The target is a WYL domain-containing protein from Domibacillus.

Target sequence: MNGLFQASLEEQKPIVIMYITEDRVITDRNIIVRKIHLEYIRAYCMKRGGLRTFKRENTLAVAKPKKRREGYA

Starting nanobody, numbered sequentially along the chain: QVQLVESGGGLVQAGGSLRLSCAASGFTVSYASFGWYRQAPGKQRELVAAISIGGNTGYADFVKGRFTISRGNAKNTVYLQMNSLSVEDTAVYYCATDLRDYSTGSYTPYWGQGTQVTVSS

Modelled complex:
């Protein structure tokens, strides 16, 4: 998980996190990491267009964005 | 109306496998995220696995590598494949989702009734 956060921070490239809100809603968020802290990540949230704070304990998974329109099966 | 029904629980020997099913009605599973939760006697309900609308999956640290969450759109069902079971996995397993309530703009939680998993040594 930290490796993809660090790569996003250094390269300023998007990653996808699976995030569970305090109301237990499970969401995918496309983000570009701006700062990595011990307990949270500050990141630009692409859909909302703003800087957000994501608790590490609520970040369930991290992945590279999926490519589309390349003949995926 | 919206309903979630778990099945596939039962008694299994340690090291064994079970597949839990969460059959959904009243909505299409591909439009919702899902979580599997468990509650053992005297313990708080805890997240086991989650699947997002985008198909990303996440697992609690204690189950990663042994369990797999998946979505079967043809049967409108979410699954939890459980391998290498141990006594510590004994619990009631619940599936849950949150659906957007357009009248309030907030999400409404829906839970199944649960299915018992008992692992004997």
């Amino acid at each position: 998980m930290n490796g993809l956060f660090q790569a996003s921070l250094e390269e300023q490239k998007p990653i996808v996190i699976m995030y569970i809100t305090e109301d237990r809603v499970i969401t995918d968020r496309n983000i570009i990491v701006r700062k990595i802290h011990l307990e949270y990540i500050r990141a630009y949230c692409m859909k909302r267009g703003g800087l957000r704070t994501f608790k590490r304990e609520n970040t369930l998974a991290v992945a590279k964005p999926k490519k589309r329109r390349e003949g995926y099966a | 109306q919206v309903q979630l029904v778990e099945s596939g629980g039962g008694l299994v020997q340690a090291g064994g496998s079970l597949r839990l099913s969460c059959a959904a009605s009243g909505f299409t599973v591909s439009y919702a995220s899902f979580g599997w939760y468990r509650q053992a006697p005297g313990k708080q309900r805890e997240l086991v696995a989650a699947i997002s609308i985008g198909g990303n999956t996440g697992y609690a640290d204690f189950v990663k590598g042994r369990f797999t969450i998946s979505r079967g759109n043809a049967k409108n069902t979410v699954y939890l494949q459980m391998n290498s079971l141990s006594v510590e996995d004994t619990a009631v397993y619940y599936c849950a989702t949150d659906l957007r309530d357009y009248s309030t703009g907030s999400y409404t939680p829906y839970w199944g009734q649960g299915t018992q998993v008992t692992v004997s040594s």

All structures and binding outcomes here are computed predictions, not experimental measurements.

Round 1 applies Ser33Phe/Gly55Arg to the starting nanobody, our first parent. Ser33 in CDR1 rests against target Ile26 and hydrogen-bonds to its backbone, while Gly55 in CDR2 has no steady contact. The predicted consequence is weakened binding. The variant cannot be placed reliably on the target. Phenylalanine lacks serine's hydroxyl, a plausible cost, though either edit could be responsible.

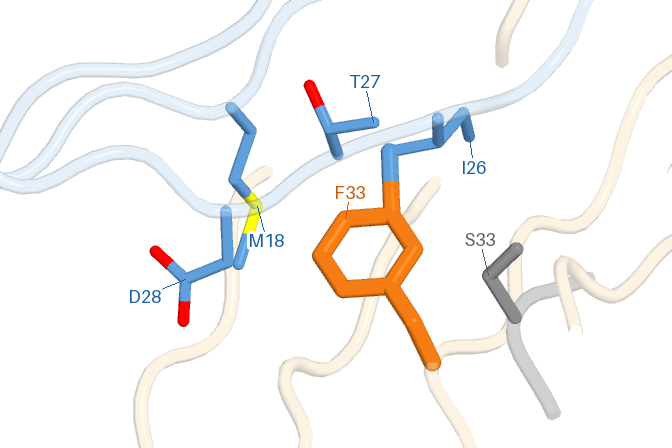
Ser33Phe near target Ile26, Thr27 and Asp28, with the old side chain gray, the new one orange and target residues blue. Each close-up shows one of several predicted models, with close polar atoms joined by dashes; the discussion ignores those that don't recur across predictions.

Round 2 tries Ser52Thr/Thr57Val in CDR2. Ser52 hydrogen-bonds to target Asp28, and Thr57 grazes target Met18 and Ala61. In the model, the pair seems to hurt binding. No dependable pose emerges, but threonine's extra methyl may keep its hydroxyl from meeting Asp28.

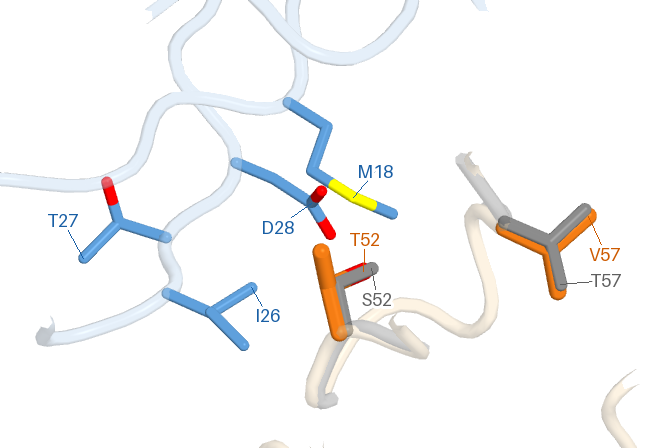
Ser52Thr/Thr57Val overlaid on the parent's pose, near target Met18 and Asp28.

Round 3 makes Arg100Leu, at a CDR3 residue with no lasting target contact. The binder ends up with worse predicted binding. Its placement becomes uncertain, and the contacts do not explain the loss.

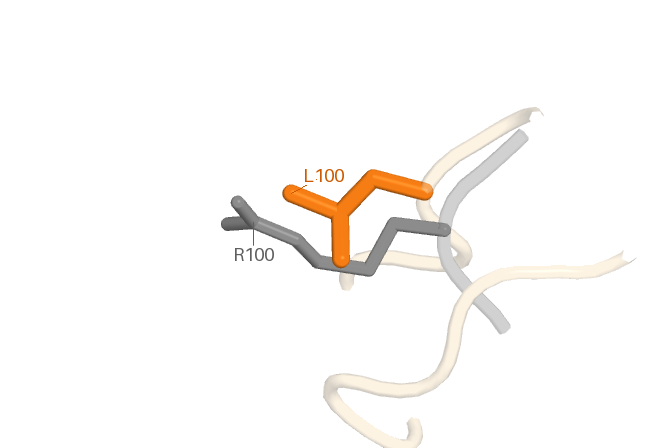
Arg100Leu overlaid on the parent's pose, with no target residue close enough to draw.

Round 4 combines Ser33Arg/Tyr107Leu. Ser33 holds target Ile26, and Tyr107 in CDR3 lies against target Val25. Swapping these in is expected to leave a weaker binder. The new contacts are unresolved; arginine may crowd the serine's site, or leucine may cover Val25 less well than a ring.

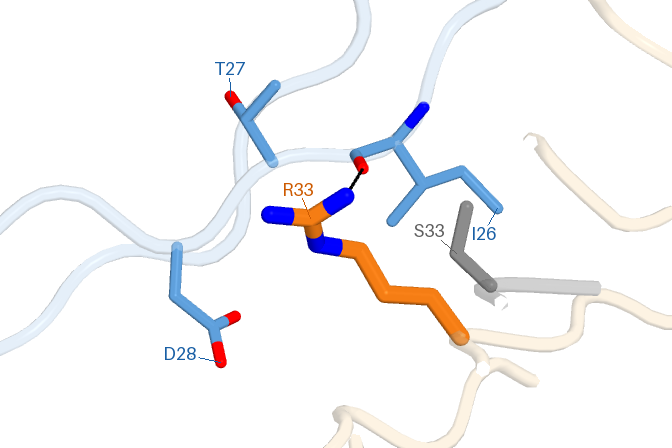
Ser33Arg beside target Ile26, Thr27 and Asp28.

Round 5 tests Asn56Arg in CDR2, where the asparagine hydrogen-bonds to target Asp28. The computed result is weakened binding, with no trustworthy pose. Arginine could in principle pair with aspartate, but its long, charged side chain probably fits this spot poorly.

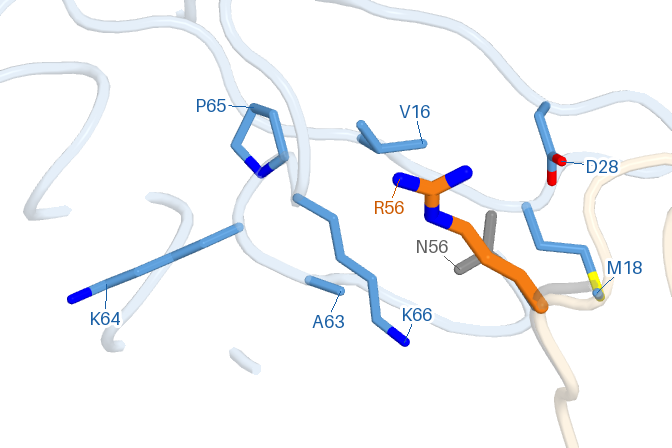
Asn56Arg among target Val16, Met18, Asp28, Ala63 and Lys66.

Round 6 pairs Ser52Asn/Gly58Ser. Ser52 bonds to target Asp28, and Gly58 in CDR2 brushes target Met18, Leu60 and Ala61. These edits seem to hurt predicted binding. The pose is unclear, but asparagine may be too long to reproduce the serine's hydrogen bond.

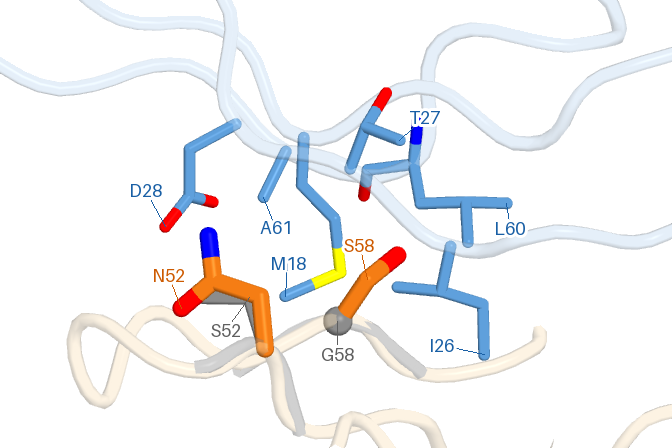
Ser52Asn/Gly58Ser overlaid on the parent's pose, near target Met18, Asp28 and Leu60.

Round 7 tests Asn56Met, replacing a hydrogen-bond partner of target Asp28. The nanobody ends up binding better in the model, and this variant becomes the parent. Met56 settles against target Val16, Ile17, Met18, Ala61, Val62 and Ala63, while the backbone of binder Gly54 loses a hydrogen bond to target Lys66. Burying this nonpolar strand surface under a flexible, hydrophobic side chain apparently outweighs the polar contacts given up.

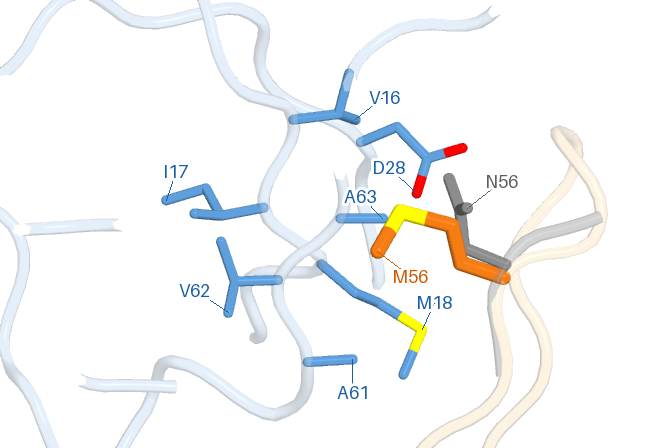
Asn56Met near target Val16, Met18, Asp28 and Ala63.

Round 8 makes Ser52Thr/Met56Asn/Asp98Phe. Ser52 now touches target Met18 as well as Asp28, Met56 covers the nonpolar patch, and Asp98 in CDR3 leans on target Val25. Swapping these in leaves a far weaker predicted binder, with no settled pose. Undoing Met56 probably contributes, though the other edits may too.

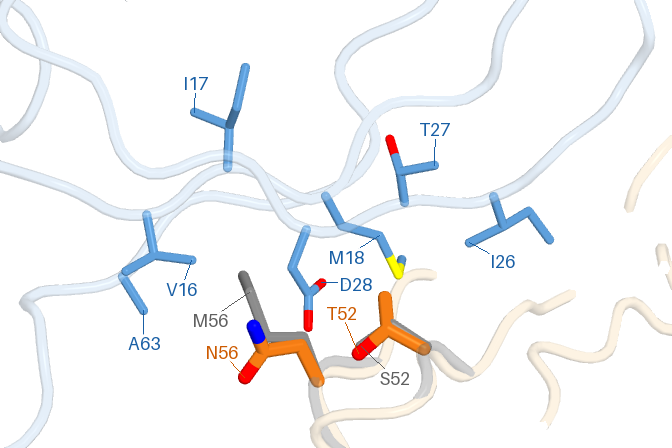
Ser52Thr/Met56Asn overlaid on the parent's pose, near target Val16, Met18 and Asp28.

Round 9 tries Phe34Leu/Ala50Val/Tyr107Ile. Phe34 in CDR1 skims target Ile26, Ala50 in CDR2 lightly meets target Met18, Ile26 and Leu60, and Tyr107 covers target Val25. The modelled consequence is greatly weakened binding. Without a reliable placement, crowding by the valine and the loss of either aromatic ring all remain possible causes.

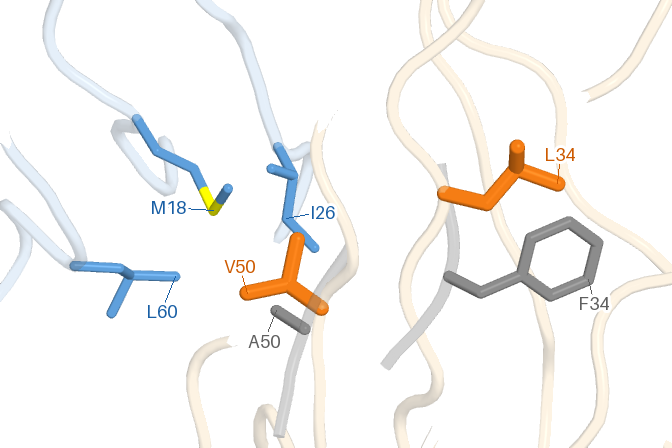
Phe34Leu/Ala50Val near target Met18, Ile26 and Leu60.

Round 10 applies Ser33Phe/Ile51Leu. Ser33 bonds to the backbone of target Ile26, and Ile51 in CDR2 just reaches target Met18. The pair seems to hurt computed binding badly, and the new contacts cannot be assigned. As in round 1, a bulky ring replacing the hydroxyl is a reasonable suspect.

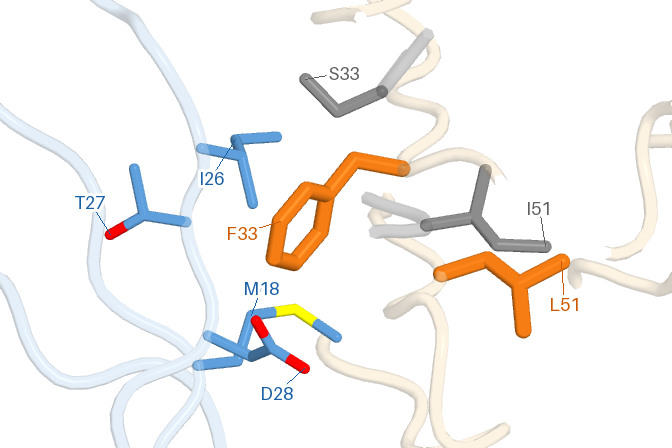
Ser33Phe/Ile51Leu near target Met18, Ile26 and Asp28.

Round 11 combines Ala32Gly/Gly58Ala/Asp98Asn. Ala32 in CDR1 has no persistent contact, Gly58 grazes target Met18, Leu60 and Ala61, and Asp98 rests on target Val25. The binder ends up with better predicted binding, and all three edits enter the parent. Ala58 presses against Met18 and Leu60, Asn98 stays on Val25, and Gly32 still lacks a steady partner. The added methyl may fill a small hydrophobic gap, and a neutral amide should be easier to bury than a charge, but no edit is tested alone.

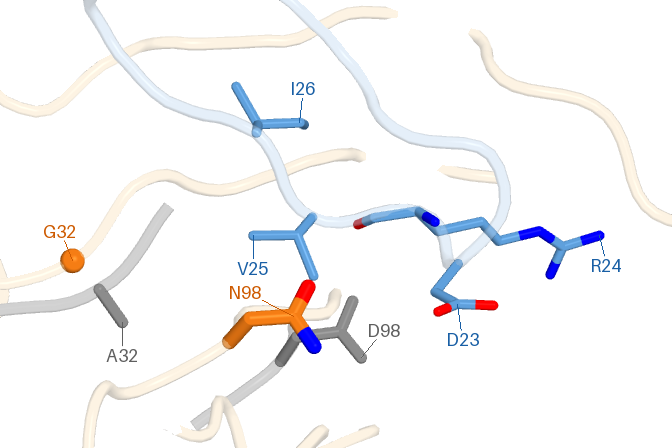
Ala32Gly/Asp98Asn with target Arg24, Val25 and Ile26.

Round 12 tests Ser52Gln/Ile53Thr/Asn98Gly. Ser52 engages target Met18 and Asp28, Ile53 in CDR2 brushes that same aspartate, and Asn98 meets target Val25. Swapping these in is expected to leave a much weaker binder. The pose is undetermined; glutamine may overshoot Asp28, and glycine offers Val25 no side chain.

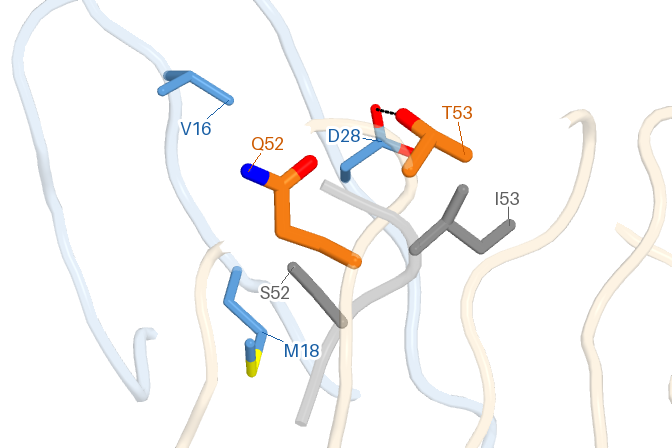
Ser52Gln/Ile53Thr near target Val16, Met18 and Asp28.

Round 13 makes Ser33Pro/Met56Asn/Thr57Ser. Ser33 holds target Ile26, Met56 lies on the nonpolar patch, and Thr57 skims target Met18 and Ala61. The predicted result is sharply weakened binding, with no dependable placement. Proline cannot donate a hydrogen bond and asparagine is polar, so two anchors may be lost at once.

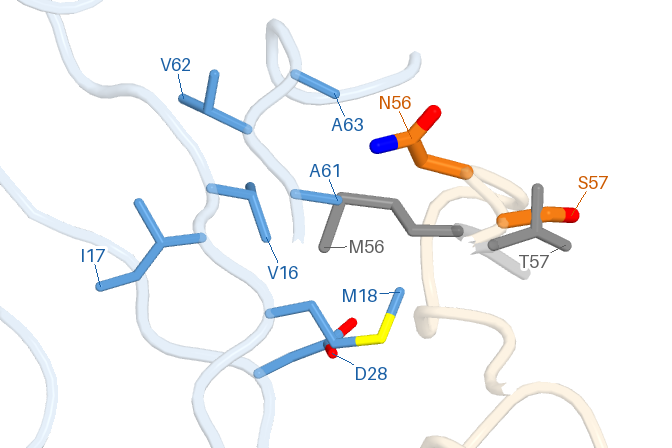
Met56Asn/Thr57Ser near target Val16, Met18 and Ala61.

Round 14 tries Asn98Phe alone, at the residue resting on target Val25. In the model, the edit seems to hurt binding. The ring contacts both Val25 and target Arg24, but framework Tyr37 of the binder loses its own contact with Arg24. The extra bulk may gain one interaction by disturbing another.

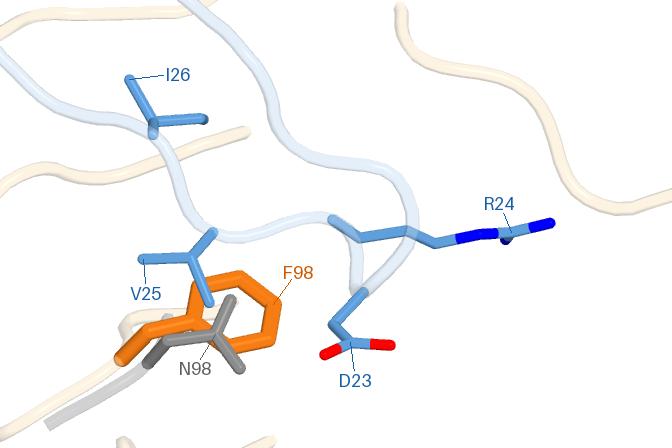
Asn98Phe beside target Arg24, Val25 and Ile26.

Round 15 pairs Thr57Ile/Pro109Met. Thr57 grazes target Met18 and Ala61, and Pro109 in CDR3 has no lasting contact. The binder ends up with better computed binding and becomes the parent. Ile57 remains marginal, whereas Met109 lies against target Arg24 and Val25. Framework Arg45 gains a backbone hydrogen bond to Arg24. Methionine's reach is the likelier explanation, although the two edits are not separated.

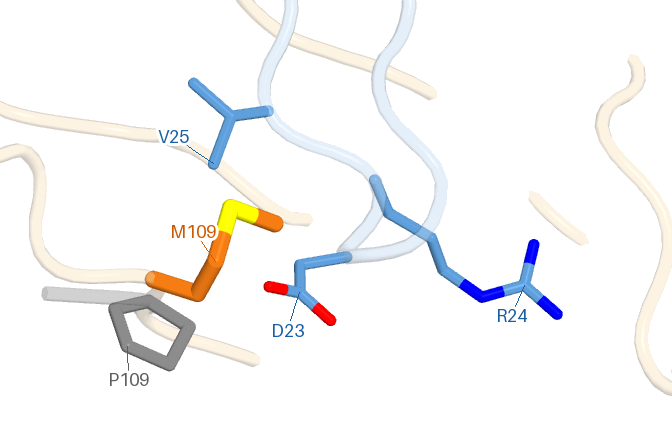
Pro109Met beside target Asp23, Arg24 and Val25.

Round 16 applies Phe34Ser/Asn98Trp. Phe34 brushes target Ile26, and in this parent Asn98 touches target Val25 and Ile26 and hydrogen-bonds to the latter's backbone. Swapping these in leaves a far weaker predicted binder. Ser34 has no steady contact, and Trp98 spreads over target Arg24, Val25 and Ile26, bonding to the Arg24 backbone instead. Binder Ser52 comes off target Met18, and Met109 off Val25. Bulk at 98 may again disturb its neighbors, and losing Phe34 may loosen the nanobody's core.

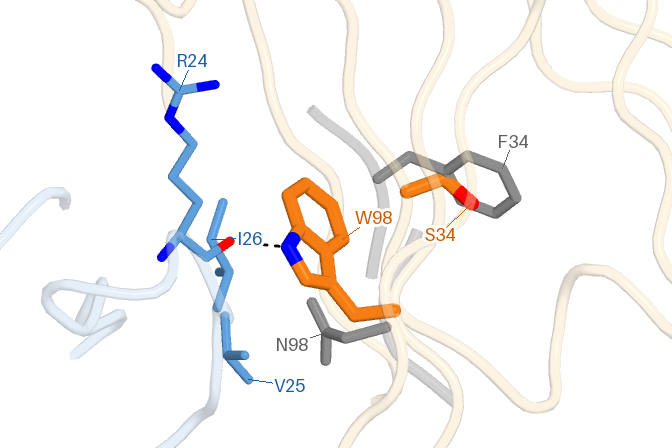
Phe34Ser/Asn98Trp near target Arg24, Val25 and Ile26.

Round 17 tests Met56Asn/Ile57Thr/Met109Thr. Met56 covers the nonpolar patch, Ile57 sits at its edge, and Met109 rests on target Arg24 and Val25. The modelled consequence is greatly weakened binding. All three replacements make only glancing contact, while binder Asn98 and Trp111 stop packing against target Ile26 and Arg24, respectively. Shorter, polar side chains probably leave exposed what the methionines bury.

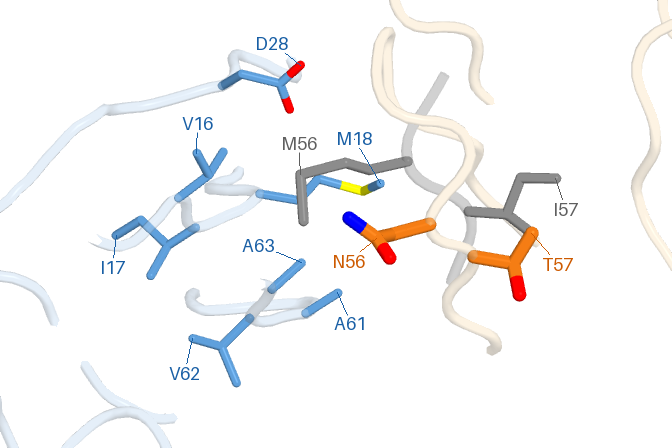
Met56Asn/Ile57Thr near target Met18, Ala61 and Ala63.

Round 18 makes Phe34Leu/Gly35Asp, at two CDR1 residues that just reach target Ile26. The pair seems to hurt predicted binding. Leu34 has no lasting contact, and Asp35 only grazes target Arg24 and Ile26. Binder Ala58 gains contact with target Met18, but Ser33 loses its hydrogen bond to Ile26, Asn98 its packing there, and Met109 its hold on target Val25. Adding a charged side chain may push this region out of alignment.

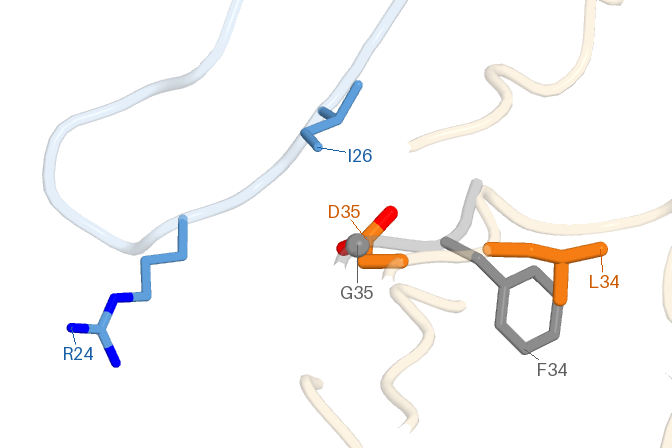
Phe34Leu/Gly35Asp near target Arg24 and Ile26.

Round 19 tries Ser52Asp/Ala58Asp. Ser52 touches target Met18 and bonds to Asp28, and Ala58 sits against target Leu60. Swapping these in is expected to leave a far weaker binder. No reliable pose results, but Asp52 would plausibly repel Asp28, and Asp58 would put a charge against leucine.

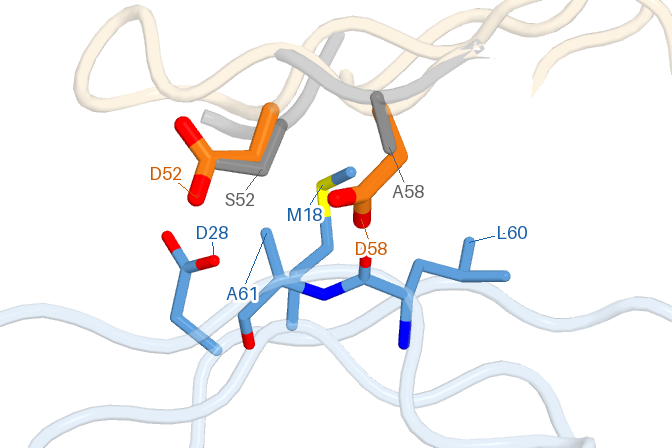
Ser52Asp/Ala58Asp overlaid on the parent's pose, near target Met18, Asp28 and Leu60.

The best design overall comes from round 15. It carries Ala32Gly/Asn56Met/Thr57Ile/Gly58Ala/Asp98Asn/Pro109Met, has a confidently modelled interface, and is predicted to bind far better than the start.

Final sequence: QVQLVESGGGLVQAGGSLRLSCAASGFTVSYGSFGWYRQAPGKQRELVAAISIGGMIAYADFVKGRFTISRGNAKNTVYLQMNSLSVEDTAVYYCATNLRDYSTGSYTMYWGQGTQVTVSS

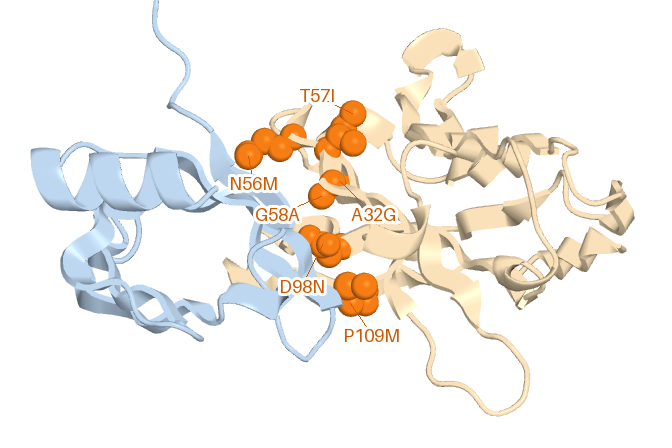
The final complex, with the target pale blue, the binder pale orange and side chains that differ from the start as orange spheres.

The predictions favor a binder that covers the target's nonpolar strand surfaces while keeping a few precise hydrogen bonds. The clearest preference, shown by a single edit, is methionine at binder position 56, over target Val16 to Met18 and Ala61 to Ala63. Combined edits also support Met109 against target Arg24 and Val25, and a small, nonpolar Ala58 against target Leu60. The best design keeps aromatic Tyr107 on target Val25 and Thr27, with framework Tyr37 and Trp111 on Arg24.

For the hydrogen bonds, the models favor compact, neutral side chains: binder Ser33 and Asn98 for the backbone of target Ile26, and Ser52 for target Asp28. They argue against arginine or asparagine at 56, large rings at 98 and, for unclear reasons, leucine at 100. On the less direct evidence of combined edits, they also discourage replacing Ser33, Phe34 or Ser52, or placing aspartate at 35, 52 or 58.